Scientist: The target is a YhbY family putative RNA-binding protein from Bombilactobacillus, or possibly one domain of it.

Target sequence: MLNKQQQRFLKKRAQKLPASLQIGKNGLAVTNLEQLQQQLNNQELVKVSVLQNAIVSPIDVITAVQNFDRRILKIQAIGRVIVFYKRAPQKAKRNLSLEVDQIR

Starting nanobody, numbered sequentially along the chain: QVKLEESGGGLVQAGGSLRLSCAASGSVSSIYGVGWFRQAPGKEREFVADIRMSNGDTYYADSVKGRFTIYRDNYKNTVYLQMNSLKPEDTAVYYCNAFVLAEVKNYWGQGTQVTVSS

Predicted complex (target, then binder):
């Protein structure tokens, strides 16, 4: 569970982050969810864009992601852009989460 | 449609054990995952554990890891939560949940009360 300061830090970090995953016509396939998980396992913070042609809403994406992997936290959702955070399972890939852990 | 029936709740002393059961019926082949949530009075519903039906992967909340075990019986379409080393703070209504990815929908049981006395 992230405290208010940790959430604020992650939101600020996400401002400069480009969207690295788009959800479009093909919607919420298991492969999209696996791709998101892989990106989070490696870089711990990922910005997702839900394209206008998507058959799912941003709320649907959040619901599916959290049911797919309970370790994934929603940090922010503004319009059709969603920011997710996950502590990497591999210790060697934990950079951002180590910074987050230093925040009281 | 998916219907869930919980059983196995009750009163137990701290340090004791209970096993909850969640029997699923209806469109059970469409279920992506089955899990347990709990809600204590005055608190929000919180995640406890779940199991992915395709491969058996499990996740646990930190507060229950090492004490609770979720598992399934494929023949009975039933998922179990074995709760060991119970604490008073585990006292809550426990809800079974099934997620159907194709619908992006959660189905809920009616809940079963677990009360842990000190």
């Amino acid at each position: 569970m992230l405290n208010k300061q940790q959430q604020r830090f992650l939101k600020k970090r996400a401002q400069k982050l480009p969207a690295s995953l788009q959800i479009g016509k093909n919607g919420l396939a298991v492969t999209n969810l696996e791709q998101l998980q892989q990106q989070l396992n490696n870089q711990e913070l990922v910005k997702v864009s839900v394209l206008q042609n998507a058959i799912v809403s941003p709320i649907d994406v959040i619901t599916a992601v959290q049911n797919f992997d309970r370790r994934i936290l929603k940090i922010q959702a503004i319009g059709r852009v969603i920011v997710f955070y996950k502590r990497a399972p591999q210790k060697a890939k934990r950079n951002l989460s180590l910074e987050v852990d230093q925040i009281r | 449609q998916v219907k869930l029936e919980e059983s196995g709740g009750g009163l137990v002393q701290a340090g004791g054990s209970l096993r909850l059961s969640c029997a699923a019926s209806g469109s059970v082949s469409s279920i992506y995952g089955v899990g347990w949530f709990r809600q204590a009075p005055g608190k929000e519903r919180e995640f406890v554990a779940d199991i992915r039906m395709s491969n058996g992967d499990t996740y646990y909340a930190d507060s229950v890891k090492g004490r609770f075990t979720i598992y399934r019986d494929n023949y009975k379409n039933t998922v179990y939560l074995q709760m060991n080393s119970l604490k008073p703070e585990d006292t809550a209504v426990y809800y079974c949940n099934a997620f159907v990815l194709a619908e992006v929908k959660n189905y809920w049981g009616q809940g079963t009360q677990v009360t842990v006395s000190s």

Colleague: All structures here are predicted, and every verdict on binding is computed from their interfaces rather than measured.

Scientist: The first round is D50E, in the binder's CDR2, where the aspartate forms a salt bridge with the target's R70. What happens?

Colleague: Predicted affinity is far lower, so the starting design remains the running best. The model cannot place the mutant reliably on the target. Glutamate keeps the charge but is a methylene longer, which suggests that the pairing with R70 depends on reach as well.

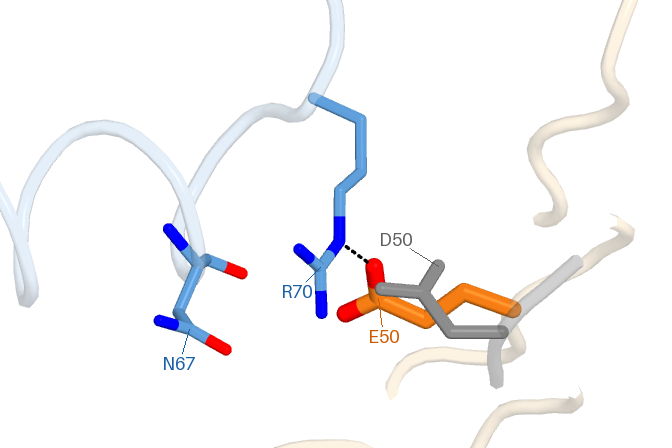
D50E beside target N67 and R70, with the old side chain in gray, the new one in orange and target residues in blue. The close-ups each come from a single predicted structure, whose polar contacts are dashed; the text goes by what most predictions agree on, which may be fewer bonds.

Scientist: What about F99L in CDR3? The phenylalanine lies against T63, A64 and N67 on a target helix.

Colleague: That is predicted to diminish binding sharply, and F99 stays. No dependable binding arrangement emerges. Leucine is still hydrophobic, but it probably cannot cover this stretch of helix as a flat phenyl ring does.

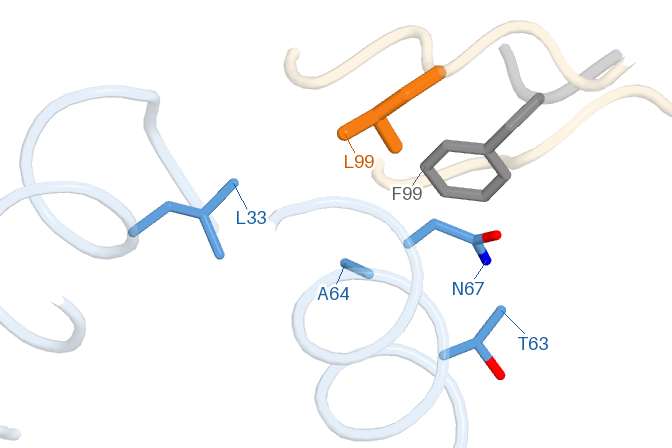
F99L with target L33, T63, A64 and N67.

Scientist: G33N puts a side chain on a CDR1 glycine that has no consistent contact with the target. How does it fare?

Colleague: The modelled interaction gets stronger, and this becomes the running best. The binder's N33 hydrogen-bonds to the backbone of target N67, and the nanobody settles differently. Its Y32 gains a hydrogen bond to the backbone of target F68, its N97 bonds to target N67, and its D62 meets target M1. Meanwhile, binder L101 leaves target L33, and binder V104 leaves D60 and T63. The new backbone bond is a plausible anchor, though the rearrangement may contribute too.

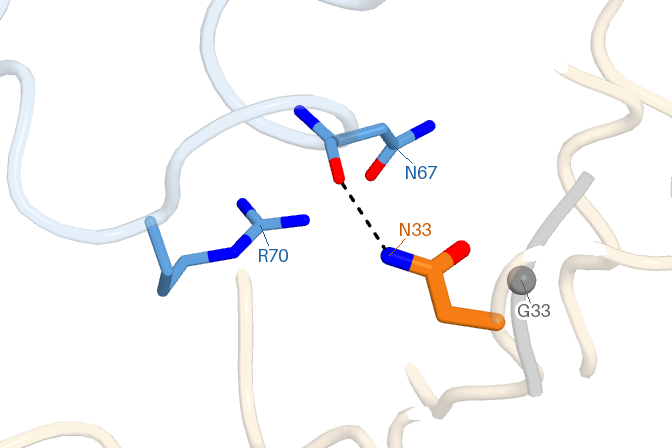
G33N with target N67 and R70.

Scientist: With N33 in place, what does M53S do? This CDR2 methionine makes no lasting contact with the target.

Colleague: Predicted affinity is about the same, and the running best keeps methionine. Serine doesn't engage the target either, so size and polarity seem to matter little here.

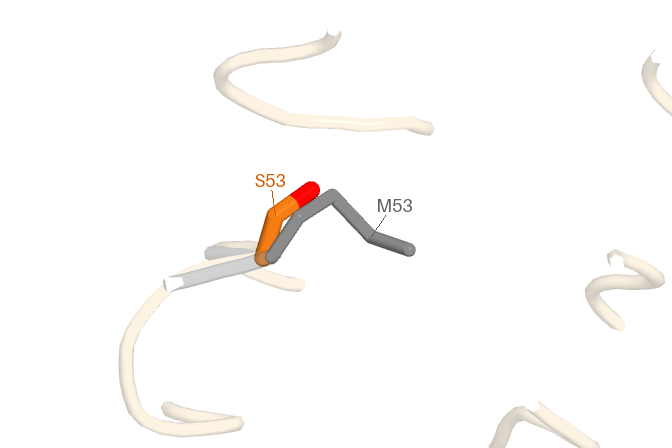
M53S, with no target residue close enough to be drawn.

Scientist: Next door is R52Q. The binder's arginine hydrogen-bonds to the backbone of target F68.

Colleague: That mutation is expected to hurt, so R52 is retained. Glutamine finds no stable partner, although binder D50 gains some packing against target R70. Glutamine can donate hydrogen bonds, but it is shorter and uncharged, and it probably cannot reach the backbone site that arginine uses.

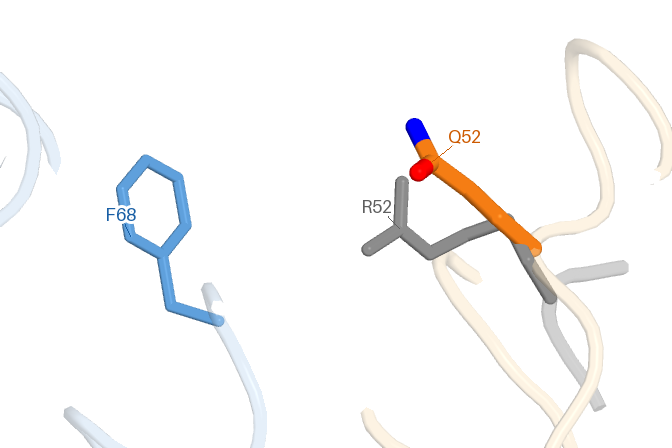
R52Q with target F68.

Scientist: And N97S in CDR3, where the asparagine hydrogen-bonds to target N67?

Colleague: The modelled interaction is essentially unchanged, and the mutation isn't carried forward. Serine loses the bond, while binder D50 again makes added contact with target R70. The N97 bond appears dispensable, perhaps because water can satisfy the same groups about as well.

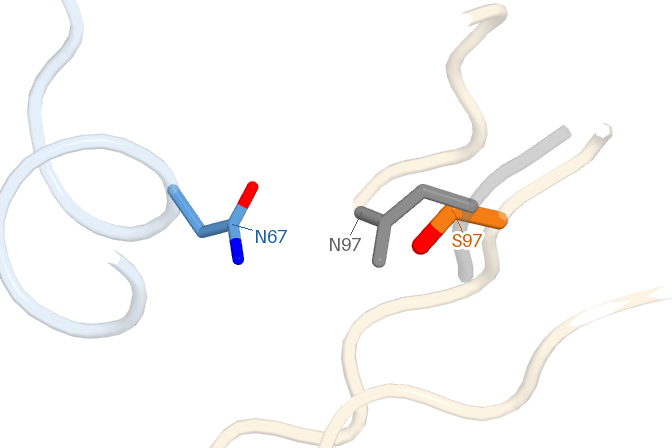
N97S with target N67.

Scientist: Further along CDR3 comes V104S. In the running best, the valine rests against target L28, A29, V30 and L33.

Colleague: This one is less likely to bind, by the model, so valine stays. Serine still touches L28 and A29 and hydrogen-bonds to the backbone of V30, but it loses L33. Elsewhere, binder F37 and N106 meet target T63, and binder E44 forms a salt bridge with target K74, while R52 loses its bond to the F68 backbone. The gains apparently don't make up for that loss and for putting a small polar group on a hydrophobic patch.

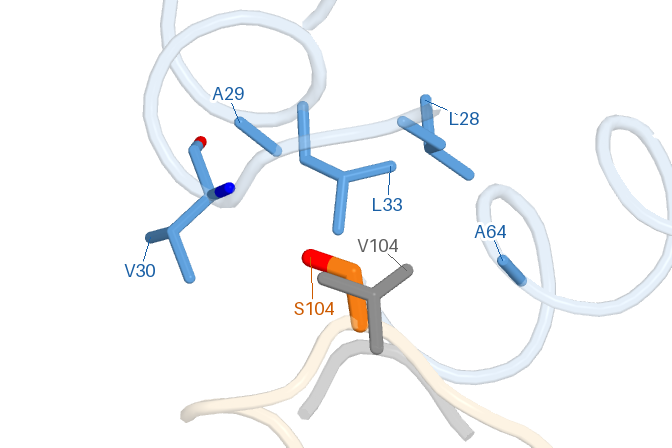
V104S with target L28, A29, V30, L33 and A64.

Scientist: What about V34I, at a CDR1 position with no regular target contact?

Colleague: It makes no appreciable difference to predicted binding, and the running best stands. Isoleucine also stays clear of the target. This position probably faces into the nanobody's core, where an extra carbon seems to be tolerated.

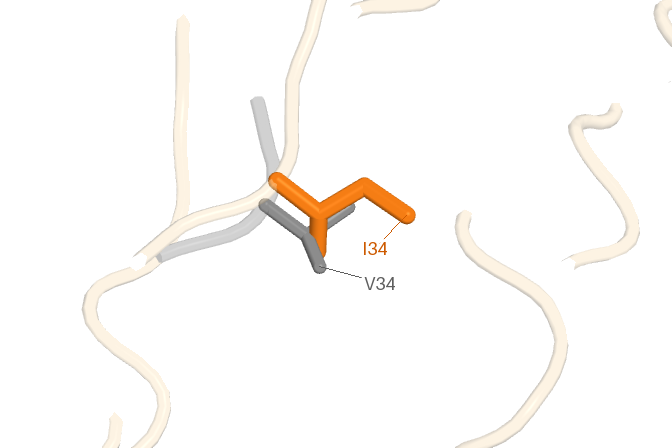
V34I, with no target residue near enough to show.

Scientist: N33I returns to the binder asparagine that bonds to the backbone of target N67. What is the outcome?

Colleague: The modelled interaction gets weaker, and N33 is kept. Isoleucine leans against target F68, and the nanobody repositions. Binder Y32, L101 and V104 pick up target V30, L33 and D60, respectively, but the Y32 and N97 hydrogen bonds disappear, along with D62's contact with target M1. Neither glycine nor isoleucine has a side chain that can bond to the N67 backbone, which may be why asparagine does better than both.

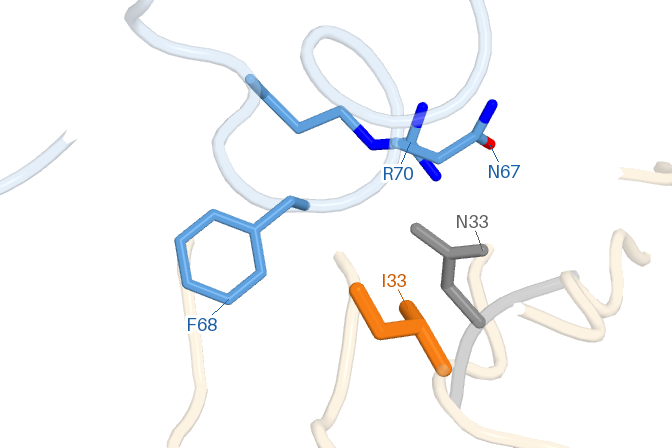
N33I with target N67, F68 and R70.

Scientist: How about L101I in CDR3? The leucine currently touches target V30 and F68.

Colleague: Predicted affinity is lower, so leucine remains. Isoleucine keeps F68 but lets go of V30, and both binder Y32 and R52 lose their hydrogen bonds to the F68 backbone. The two side chains are the same size, so shape is the likely cause: branching right next to the backbone may fit poorly here and unsettle nearby contacts.

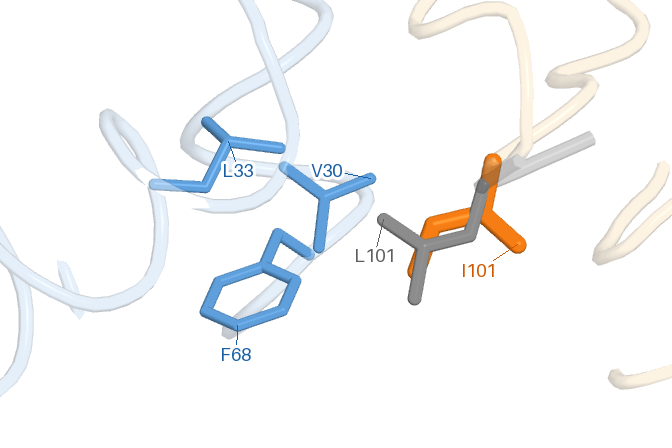
L101I with target V30, L33 and F68.

Scientist: Y32F removes a hydroxyl in CDR1. The tyrosine lies against target F68 and hydrogen-bonds to its backbone.

Colleague: That is predicted to boost binding, and it joins G33N in the running best. Phenylalanine gives up the hydrogen bond and nestles against both V30 and F68. In CDR3, F99 gains target T63 and leaves F68, L101 regains L33, and V104 regains D60. The N97 bond to target N67 and the D62 contact with target M1 go. A fully nonpolar side chain probably suits this hydrophobic spot and lets CDR3 seat more comfortably.

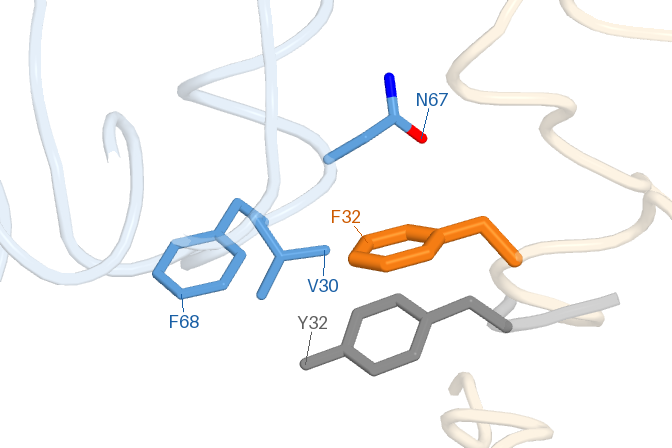
Y32F with target V30, N67 and F68.

Scientist: On that background, what does L101V do? The leucine now sits against target L33.

Colleague: The design is much less likely to bind, by the model, and L101 is retained. The prediction no longer settles on a trustworthy complex. Valine branches near the backbone like isoleucine and is shorter too, so it may both fit badly and fall short of the target's hydrophobic surface.

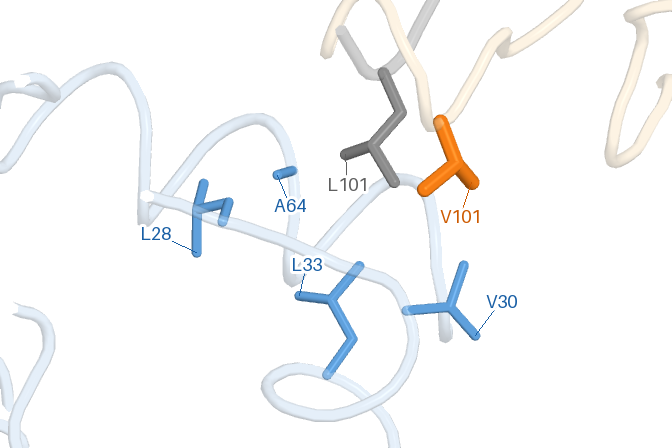
L101V with target L28, V30, L33 and A64.

Scientist: And F32L, replacing the binder ring that contacts target V30 and F68?

Colleague: Predicted affinity holds roughly level, and the running best keeps phenylalanine. Leucine only grazes F68, so the contacts don't explain why it does as well. The result does suggest that the earlier gain owes more to removing tyrosine's hydroxyl than to close packing by the ring.

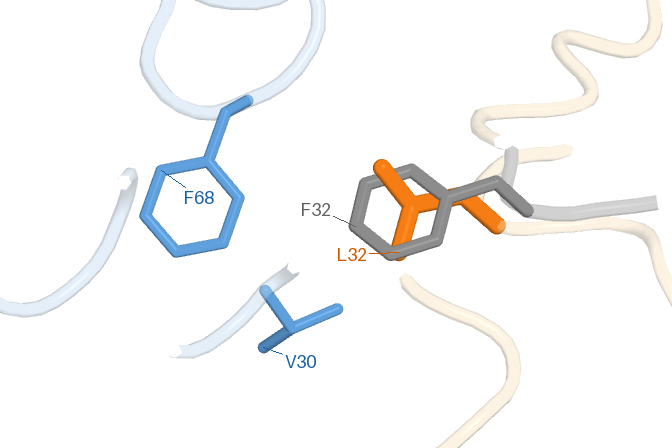
F32L with target V30 and F68.

Scientist: F99W enlarges the CDR3 ring that lies along target T63, A64 and N67. What does the model say?

Colleague: It is expected to hurt badly, so F99 stays. Tryptophan touches the same residues, and the only contact lost is between binder V104 and target T63, which hardly explains so large a drop. Since leucine also fares poorly, the site may need something close to phenylalanine's own size and shape.

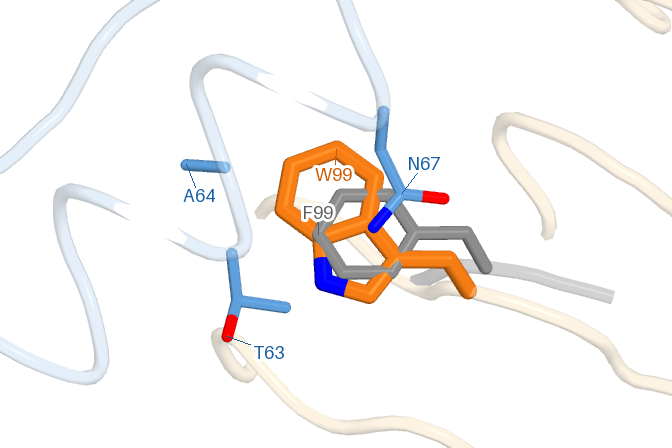
F99W with target T63, A64 and N67.

Scientist: What about N106Y, at a CDR3 asparagine that just brushes target T63 and N67?

Colleague: The modelled interaction is about as strong as before, and the mutation isn't adopted. Tyrosine makes fuller contact with both residues and hydrogen-bonds to N67. Those gains may be offset by the cost of fixing a large side chain in place and stripping away its water.

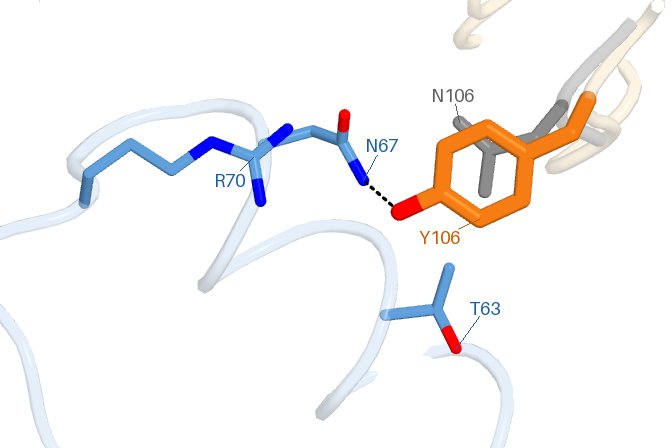
N106Y with target T63, N67 and R70.

Scientist: Then there is R52S, in CDR2, where the arginine still bonds to the backbone of target F68.

Colleague: Predicted affinity is far lower, and arginine is kept. Serine makes no persistent contact with the target. As with glutamine, the backbone bond is gone, which points to a need for a long hydrogen-bond donor. The drop is larger this time, though the two mutations are made on different backgrounds.

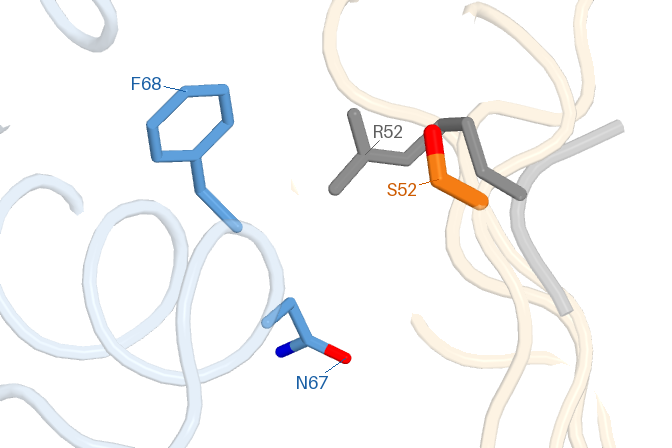
R52S with target N67 and F68.

Scientist: Which design comes out best overall?

Colleague: The one carrying Y32F and G33N. It has a confidently modelled interface, and its predicted affinity is far higher than the starting design's.

Its sequence is: QVKLEESGGGLVQAGGSLRLSCAASGSVSSIFNVGWFRQAPGKEREFVADIRMSNGDTYYADSVKGRFTIYRDNYKNTVYLQMNSLKPEDTAVYYCNAFVLAEVKNYWGQGTQVTVSS

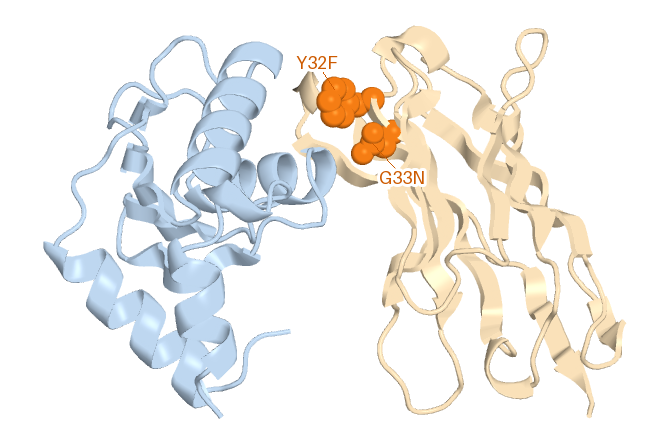
The whole final complex, with the target in pale blue, the binder in pale orange and the side chains that differ from the start as orange spheres.

Scientist: So what does this target want from a binder?

Colleague: The predictions favor precise polar contacts beside well-fitted hydrophobic ones. On the polar side, they favor binder D50 paired with target R70, R52 reaching the backbone of target F68, and N33 bonding to the backbone of target N67. Binder F47 and Y59 also lie against the target loop at R70, though neither is varied here.

On the hydrophobic side, they favor F99 along the target helix at T63, A64 and N67, L101 against target L33, and V104 by target D60 and T63. Binder position 32, near target V30 and F68, does best with a nonpolar side chain, either phenylalanine or leucine.

The predictions argue against lengthening D50, shortening R52, making N33 hydrophobic or V104 polar, resizing F99, and putting a beta-branched residue at 101. The mutations tried at binder positions 34, 53, 97 and 106 matter little. An extra hydrogen bond is not enough to raise predicted affinity here, and even a conservative substitution can lower it sharply when reach or shape changes.